Scientist: The target is a DUF6504 family protein from Alicyclobacillus: MSRILHRSIEILEFASDGFTPRVFQDRGVIRVITDLIDRWAESGDWLNGERDRWVFRILTEDMSVFDIERVEEPVLGAETRSTAVDPVRYGVRWYLYRVWD

The starting nanobody, numbered sequentially along its chain, is: QVQLVESGGGLVQVGGSLRLSCVVSGSTFSKGLVGWYRQAPGKRREMVADITGRGSIDYAGSVKGRFTISRDNAKKTSYLQMNNVKPEDTGVYYCRLIGSGSYWGQGTQVTVSS

Backbone model:
Amino acid sequence: MSRILHRSIEILEFASDGFTPRVFQDRGVIRVITDLIDRWAESGDWLNGERDRWVFRILTEDMSVFDIERVEEPVLGAETRSTAVDPVRYGVRWYLYRVWD
Amino acid sequence: QVQLVESGGGLVQVGGSLRLSCVVSGSTFSKGLVGWYRQAPGKRREMVADITGRGSIDYAGSVKGRFTISRDNAKKTSYLQMNNVKPEDTGVYYCRLIGSGSYWGQGTQVTVSS
């Protein structure tokens, strides 16, 4: 079974590819990723302002399975200043989306 | 209190081999990620290799095929076997443990000479 969590997390370490998470922190708990089970891109609903994202299904050291998401989001306040000359700046945000119980 | 002590550094000839050790005390070693990092003068500290408690291993591209990371959970020790060393491998090598907290050793110098 799975539960939707959808909360912000911090990636503390990446794998050597600079893209795949290795260690993250979720509400003060440090979790070590031992395996990447799957990775895929999901198209966003651009009509509703949703951006494309990468989803990583991962196994942690304590044998939990999570889906975590990498999303490019506008930098806070930057979207109100975007012009044709000054493109919107995006930051990468990571979310703990789902846990598989 | 968690302590990490690196050893095995020193002078090694180009193409030679060296084995580094990191002994950990005061922690639940078997569940933590152990990593080796290095820093050359004027450069940022970079990841070399890491290994999880369950044995999942990752290597930096620059050392893949030449270095081997391992761990012995009974001895609370991680090893970095450095083979076919190159001048660019020169630097201070640090051991790191990530688990309930993040801890660093003091480092051991590796110098590759021709």
């Amino acid at each position: 079974m799975s539960r939707i969590l959808h909360r912000s997390i911090e990636i503390l370490e990446f794998a050597s590819d600079g893209f795949t998470p290795r260690v993250f922190q979720d509400r003060g708990v440090i979790r070590v990723i031992t395996d990447l089970i799957d990775r895929w891109a999901e198209s966003g609903d651009w009509l509703n302002g949703e951006r494309d994202r990468w989803v990583f299904r991962i196994l942690t050291e304590d044998m939990s399975v999570f889906d975590i998401e990498r999303v490019e989001e506008p930098v806070l306040g930057a979207e109100t200043r975007s012009t044709a000359v000054d493109p919107v700046r995006y930051g990468v945000r990571w979310y703990l989306y789902r846990v598989w119980d | 209190q968690v302590q990490l002590v690196e050893s095995g550094g020193g002078l090694v000839q180009v193409g030679g081999s060296l084995r580094l050790s990191c002994v950990v005390s005061g922690s639940t070693f078997s569940k933590g990620l152990v990593g080796w990092y290095r820093q050359a003068p004027g450069k940022r500290r970079e990841m070399v290799a890491d290994i999880t408690g369950r044995g999942s291993i990752d290597y930096a591209g620059s050392v893949k095929g030449r270095f081997t990371i391992s761990r012995d959970n009974a001895k609370k020790t991680s090893y970095l076997q450095m083979n076919n060393v190159k001048p660019e491998d020169t630097g201070v090598y640090y051991c790191r443990l990530i688990g309930s907290g993040s801890y660093w050793g003091q480092g051991t110098q590796v110098t590759v000479s021709s």

Colleague: Every structure and outcome here is a prediction, and none comes from measurement.

Scientist: What happens in trial 1, with p.Gly53Ser in the binder's CDR2 and p.Gly99Gln in CDR3?

Colleague: Computed binding goes up, and this becomes the running best. Gly53 hydrogen-bonds to target Glu61 through its backbone, whereas Ser53 uses its side chain. Binder Gly32 gains a backbone bond to Glu61 as Arg54 loses one, and binder Leu33 gains contact with target Val23. Position 99 only grazes target Ile30 either way. Neither change can be credited alone.

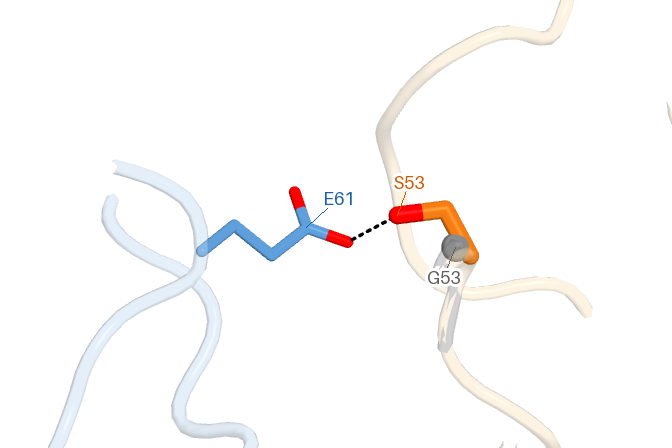
The binder's p.Gly53Ser beside target Glu61, with old side chains in gray, new ones in orange and target residues in blue. Here and below, any dashes link polar atoms that lie close in one sampled model; some don't hold up in repeat predictions, and the text doesn't count them.

Scientist: Trial 2 makes p.Asp58Ile in CDR2 and p.Arg96Ser in CDR3.

Colleague: It ranks far lower, with no reliable placement on the target, so both are dropped. Binder Asp58 lies against target Ala15 and Ser16, hydrogen-bonding to Ser16's backbone and side chain, while Arg96 forms a salt bridge with target Glu13. Isoleucine has no polar side-chain atoms and serine is short and uncharged, so either loss could be responsible.

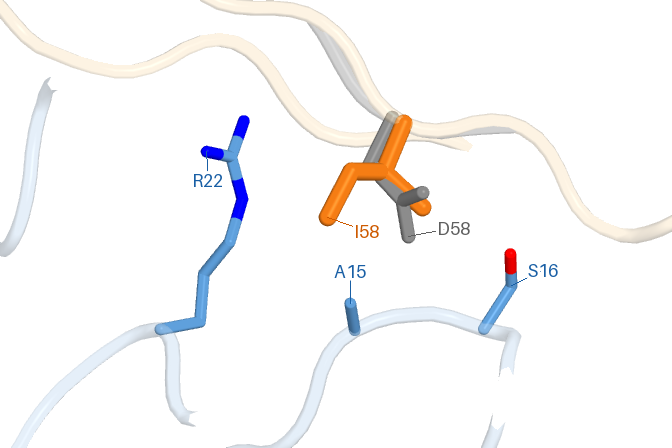
The p.Asp58Ile variant overlaid on the earlier pose, with target Ala15, Ser16 and Arg22.

Scientist: And trial 3, p.Arg54Tyr with p.Ile57Gln, both in CDR2?

Colleague: That pair is less likely to bind, by the model, and is not kept. Tyr54 rests on target Thr34 as the arginine does, and adds a hydrogen bond to the backbone of target Glu61. Position 57 stays marginal to target Arg22. Framework residue Met47 loses contact with target Ser16, but the contacts give no clear cause.

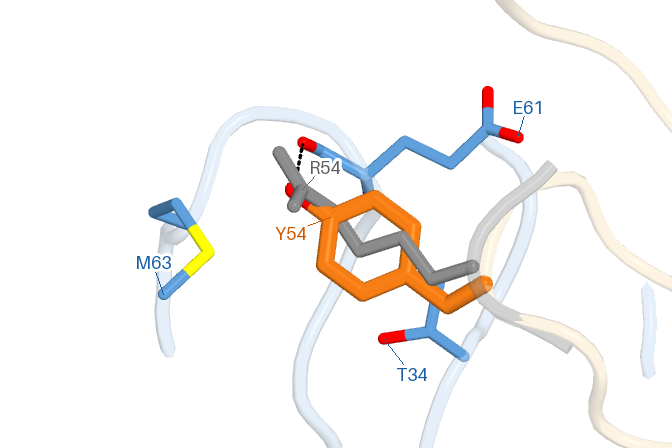
The change p.Arg54Tyr, with target Thr34, Glu61 and Met63.

Scientist: Trial 4 combines p.Ser56Glu in CDR2 with p.Arg96Tyr.

Colleague: Computed binding goes down sharply, and the running best stands. Binder Ser56 hydrogen-bonds to target Arg22 and the backbone of target Thr34, sitting close against that threonine. Glutamate may be too long for the spot, and tyrosine cannot replace Arg96's salt bridge to target Glu13. With no trustworthy complex, both explanations remain inferences.

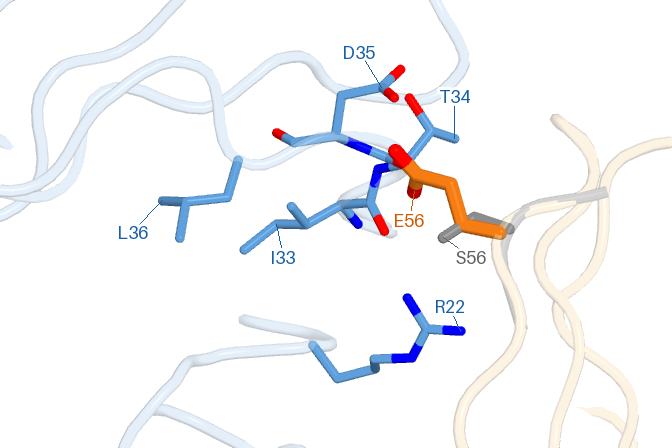
The p.Ser56Glu variant placed on the earlier pose, near target Arg22, Thr34 and Asp35.

Scientist: What about p.Ile51Val and p.Arg54Lys in CDR2, for trial 5?

Colleague: The design ranks about the same and does not replace the running best. Valine, like isoleucine, only brushes target Arg22, and lysine keeps both the positive charge and the contact with target Thr34. Binder Asp50 comes near the like-charged target Glu13, with no evident net cost.

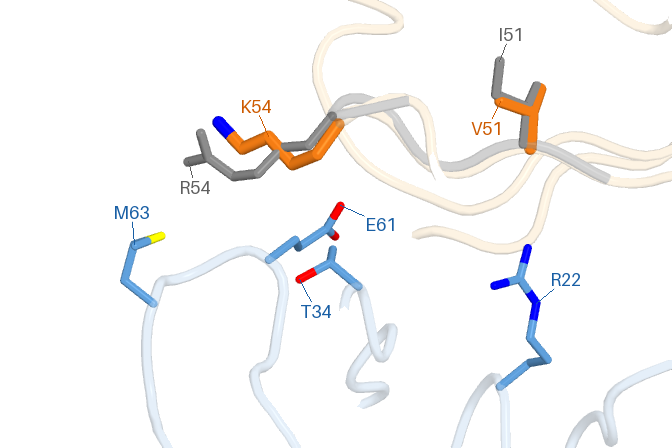
The changes p.Arg54Lys and p.Ile51Val, with target Arg22, Thr34, Glu61 and Met63.

Scientist: Trial 6 also stays in CDR2, with p.Asp50Ala and p.Asp58Asn.

Colleague: It is far less likely to bind, by the model, and is set aside. The nanobody docks differently. Asp50's salt bridge to target Arg22 is gone, and Ala50 just skims target Leu59 and Met63. Asn58 leaves target Ala15 and Ser16, lying against Leu59 and Met63 and hydrogen-bonding to target Thr34. One or both aspartates probably help fix the binder's orientation.

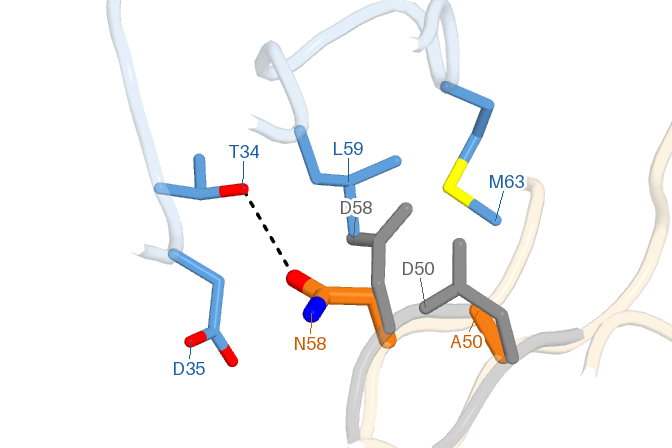
The changes p.Asp58Asn and p.Asp50Ala, with the old binder overlaid on the new pose beside target Thr34, Asp35, Leu59 and Met63.

Scientist: In trial 7, p.Lys31Thr in CDR1 comes with p.Ser53Gly, which restores the starting residue.

Colleague: This ranks higher and becomes the running best, still carrying Gln99. Position 53 returns to a backbone hydrogen bond with target Glu61, and Thr31, like the lysine, has only slight contact with that glutamate. The contacts don't explain the gain, but they suggest that the binder can hold Glu61 without a side chain at 53.

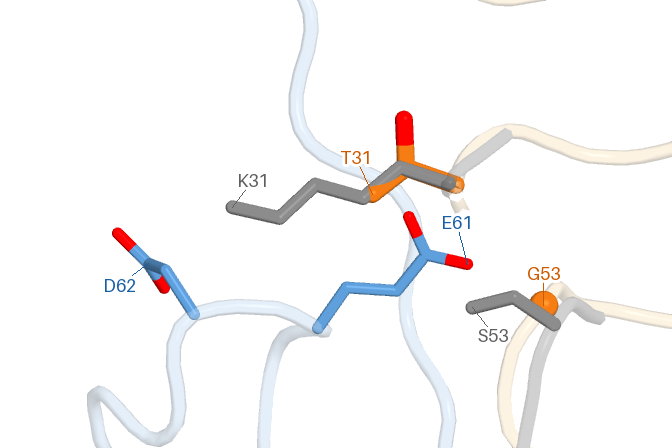
The changes p.Ser53Gly and p.Lys31Thr, with target Glu61 and Asp62.

Scientist: Trial 8 is a single change in CDR1, p.Gly32Phe.

Colleague: Computed binding goes down steeply, with no dependable docking, so the glycine stays. Gly32 hydrogen-bonds to target Glu61 through its backbone. Phenylalanine has the same backbone atoms, but its ring may crowd that close approach, or the loop may need a shape that glycine adopts more easily.

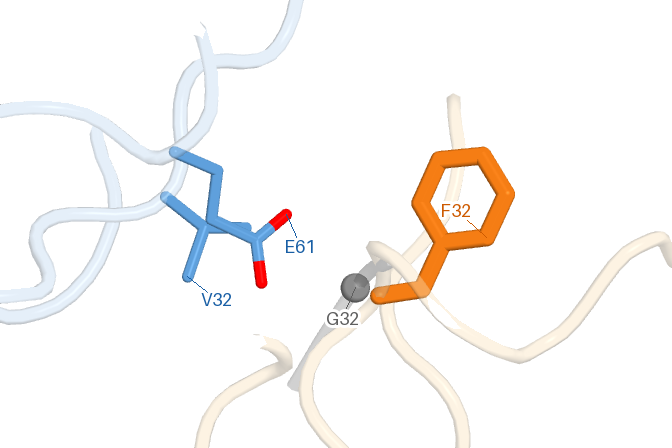
The p.Gly32Phe variant superposed on the earlier pose, with target Val32 and Glu61.

Scientist: How does trial 9 fare, with p.Ile98Asn and p.Ser100Trp in CDR3?

Colleague: It ranks much lower and is discarded, as the model cannot settle on a complex. Binder Ile98 sits against target Glu13 and Val23, and polar asparagine is a poor partner for valine. Ser100 hardly meets target Ile30, and tryptophan adds considerable bulk there. Lost nonpolar contact and crowding are both plausible.

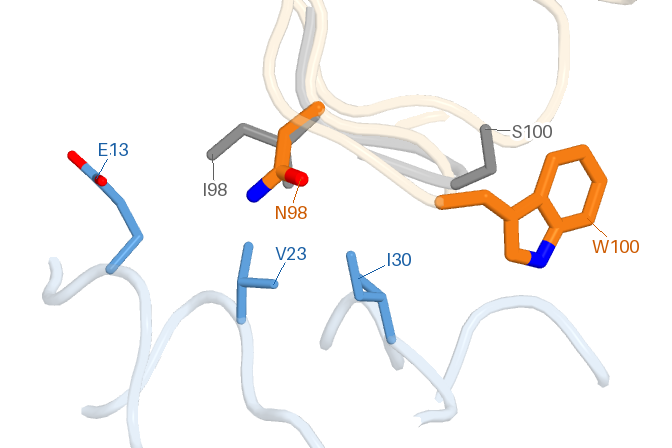
The variant with p.Ile98Asn and p.Ser100Trp overlaid on the earlier pose, with target Glu13, Val23 and Ile30.

Scientist: Trial 10 pairs p.Thr52Val in CDR2 with p.Gln99Leu.

Colleague: By the model it is less likely to bind, so neither is kept. Val52 contacts target Val32 and Thr34 just as threonine does, and Leu99 remains peripheral to target Ile30. The losses appear elsewhere: binder Leu33 comes off target Arg22, and binder Arg54 off target Thr34 and Met63. The loops may shift subtly, though either change could cause that.

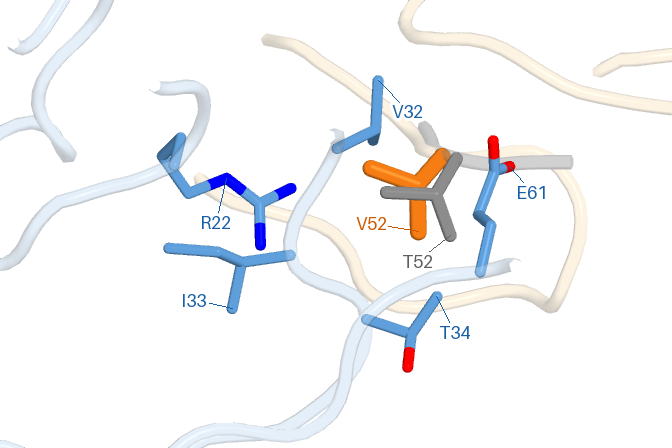
The change p.Thr52Val, with target Arg22, Val32, Thr34 and Glu61.

Scientist: What does p.Gly32His do alone, in trial 11?

Colleague: It ranks far lower, without a credible placement, and Gly32 remains. Histidine can form hydrogen bonds, yet it fares no better than phenylalanine as a substitute for the glycine bonded to target Glu61. That points to size or backbone shape rather than polarity, although only ring-bearing replacements have been tried.

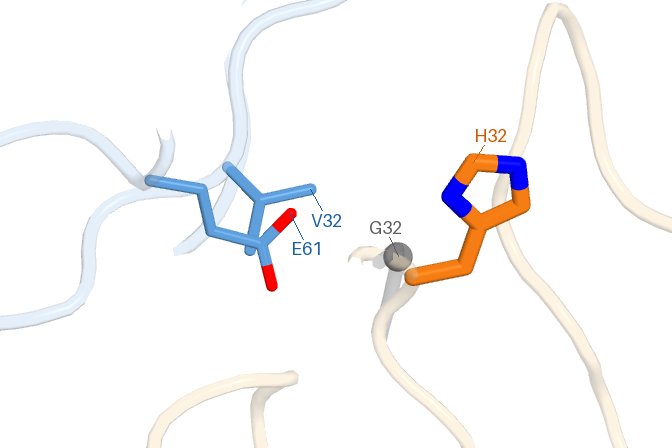
The p.Gly32His variant placed on the earlier pose, with target Val32 and Glu61.

Scientist: Trial 12 brings p.Gly53Glu and p.Ser56Arg.

Colleague: Computed binding goes down a long way, the docking becomes uncertain, and both are dropped. Glu53 would put a negative charge by target Glu61, where glycine and serine each make a hydrogen bond. Arg56 would put a long, positive side chain by target Arg22, in place of serine's bonds to Arg22 and Thr34. Repulsion is plausible at both sites, but glutamate at 56 also accompanies a large fall, so size may matter more there.

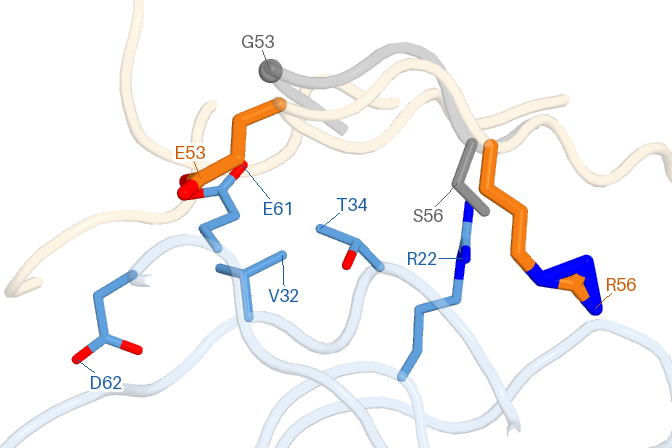
The variant with p.Ser56Arg and p.Gly53Glu superposed on the earlier pose, near target Arg22, Thr34, Glu61 and Asp62.

Scientist: And p.Thr52Pro by itself, in trial 13?

Colleague: The design is more likely to bind, by the model, and takes over as the running best. Pro52 keeps the contact with target Thr34 but gives up target Val32. Binder Ser56 gains a backbone-to-backbone hydrogen bond with Thr34, and bonds to target Asp35 through both backbone and side chain. Proline restricts the backbone, so it may hold CDR2 in a shape that suits this target strand. That apparently outweighs losing binder Tyr37's hydrogen bond to target Glu13, Leu33's contact with target Val23 and Arg54's with Thr34.

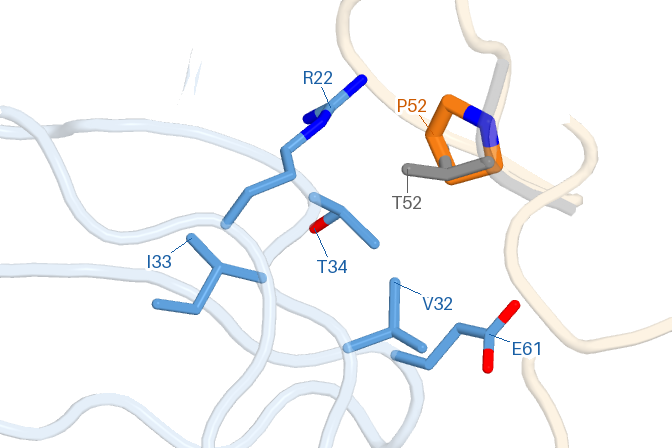
The change p.Thr52Pro, with target Arg22, Val32, Ile33, Thr34 and Glu61.

Scientist: Trial 14 makes p.Pro52Tyr and p.Tyr59Phe in CDR2.

Colleague: It ranks much lower, with no convincing complex, and is not carried forward. Tyrosine puts a large ring where compact Pro52 meets target Thr34. Binder Tyr59 bonds to target Ser16 through its backbone, which phenylalanine could also do. Position 52 is therefore the likelier cause, though this pair cannot establish it.

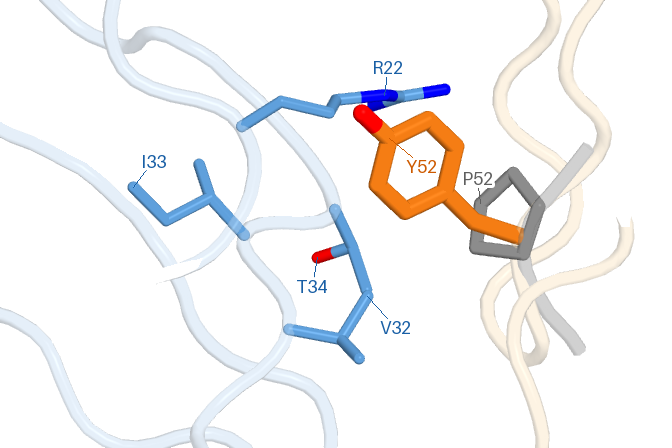
The p.Pro52Tyr variant overlaid on the earlier pose, with target Arg22, Val32, Ile33 and Thr34.

Scientist: What comes of p.Gly55Pro in CDR2 with p.Arg96Thr, in trial 15?

Colleague: Computed binding goes down heavily, leaving no reliable pose, and the running best holds. Gly55 only lightly touches target Thr34 and Asp35, but proline could distort the turn next to binder Ser56. Threonine cannot supply Arg96's salt bridge to target Glu13. Every replacement of Arg96 accompanies a large fall, though always alongside another change.

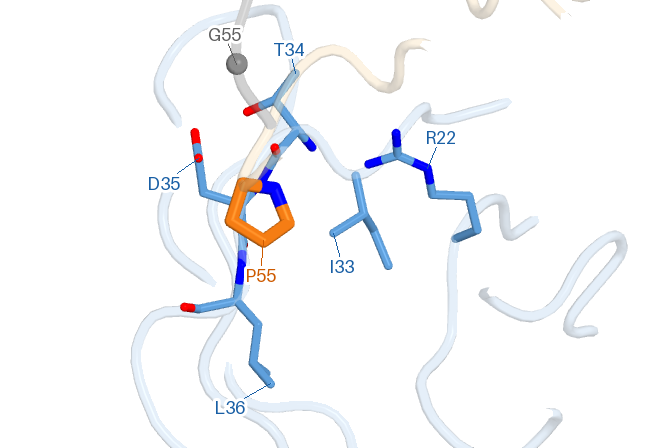
The p.Gly55Pro variant placed on the earlier pose, near target Arg22, Thr34 and Asp35.

Scientist: Trial 16 is p.Pro52His alone.

Colleague: That is far less likely to bind, by the model, so proline stays. Histidine yields no dependable placement, and here position 52 is solely responsible. Threonine, valine and proline all sit against target Thr34, whereas neither aromatic variant docks reliably, which suggests that room is limited.

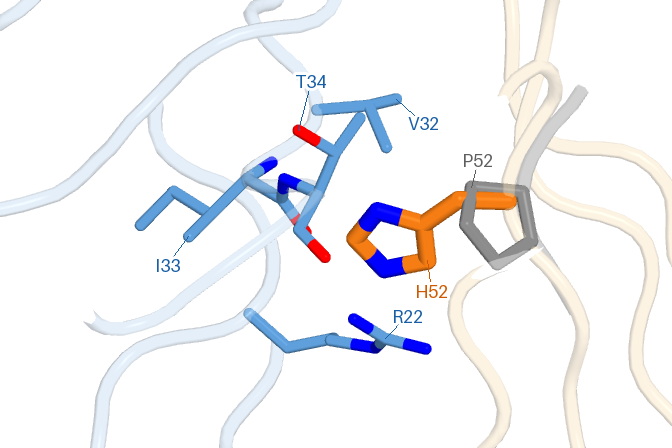
The p.Pro52His variant superposed on the earlier pose, with target Arg22, Val32, Ile33 and Thr34.

Scientist: Trial 17 introduces p.Leu33Glu in CDR1 and p.Ile51Glu in CDR2.

Colleague: It ranks far lower, its position on the target is unresolved, and both are dropped. Binder Leu33 lies against target Arg22 and Val32. Glutamate might pair with the arginine, but it suits valine poorly and adds charge near binder Asp50. Ile51 has no consistent target contact, so a charge there may instead disturb the nanobody's own fold.

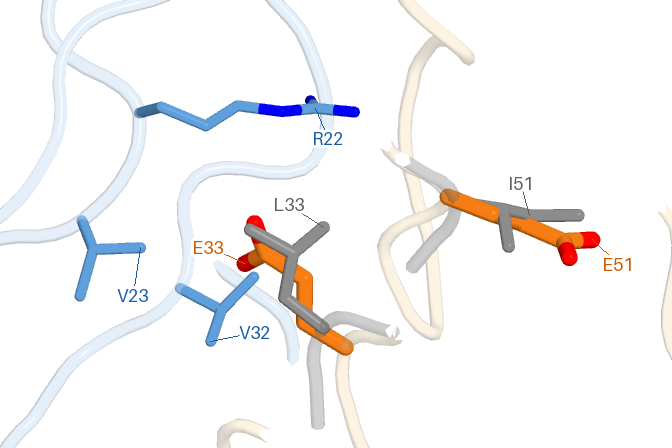
The variant with p.Leu33Glu and p.Ile51Glu overlaid on the earlier pose, with target Arg22, Val23 and Val32.

Scientist: Which design is best overall?

Colleague: The one from trial 13, carrying p.Lys31Thr, p.Thr52Pro and p.Gly99Gln. It ranks far higher than the start, and its predicted interface is confident. Its sequence is: QVQLVESGGGLVQVGGSLRLSCVVSGSTFSTGLVGWYRQAPGKRREMVADIPGRGSIDYAGSVKGRFTISRDNAKKTSYLQMNNVKPEDTGVYYCRLIQSGSYWGQGTQVTVSS

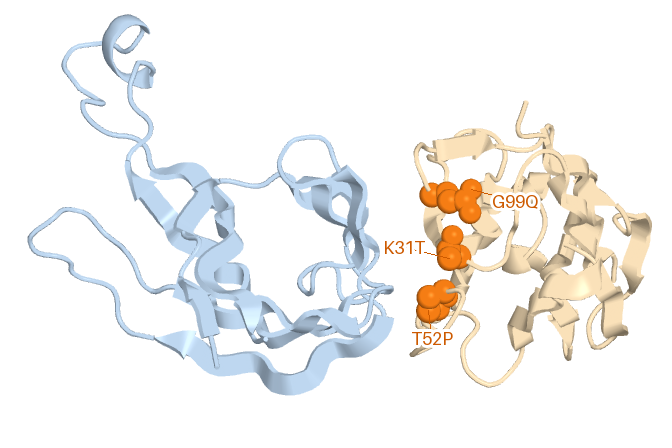
The whole final complex, with the target pale blue, the binder pale orange and side chains that differ from the start as orange spheres.

Scientist: So what does this target want from a binder?

Colleague: The predictions favor a compact CDR2 against target Thr34 and Asp35, with proline at binder position 52 and a small hydrogen-bonding serine at 56. They favor opposite charges for two target residues: binder Asp50 for Arg22, and binder Arg96 for Glu13. The target's Ser16 loop takes hydrogen bonds from binder Asp58 and the backbone of Tyr59, while target Glu61 is met by the backbone of binder Gly32, with Thr31 alongside. Nonpolar Leu33 and Ile98 on the binder cover target Val32 and Val23 respectively.

The clearest things to avoid are aromatic rings at binder positions 32 and 52. On the weaker evidence of paired changes, the predictions also disfavor removing either salt bridge or Asp58, long charged residues at 53 or 56, proline at 55, and polar replacements at 33, 51 or 98.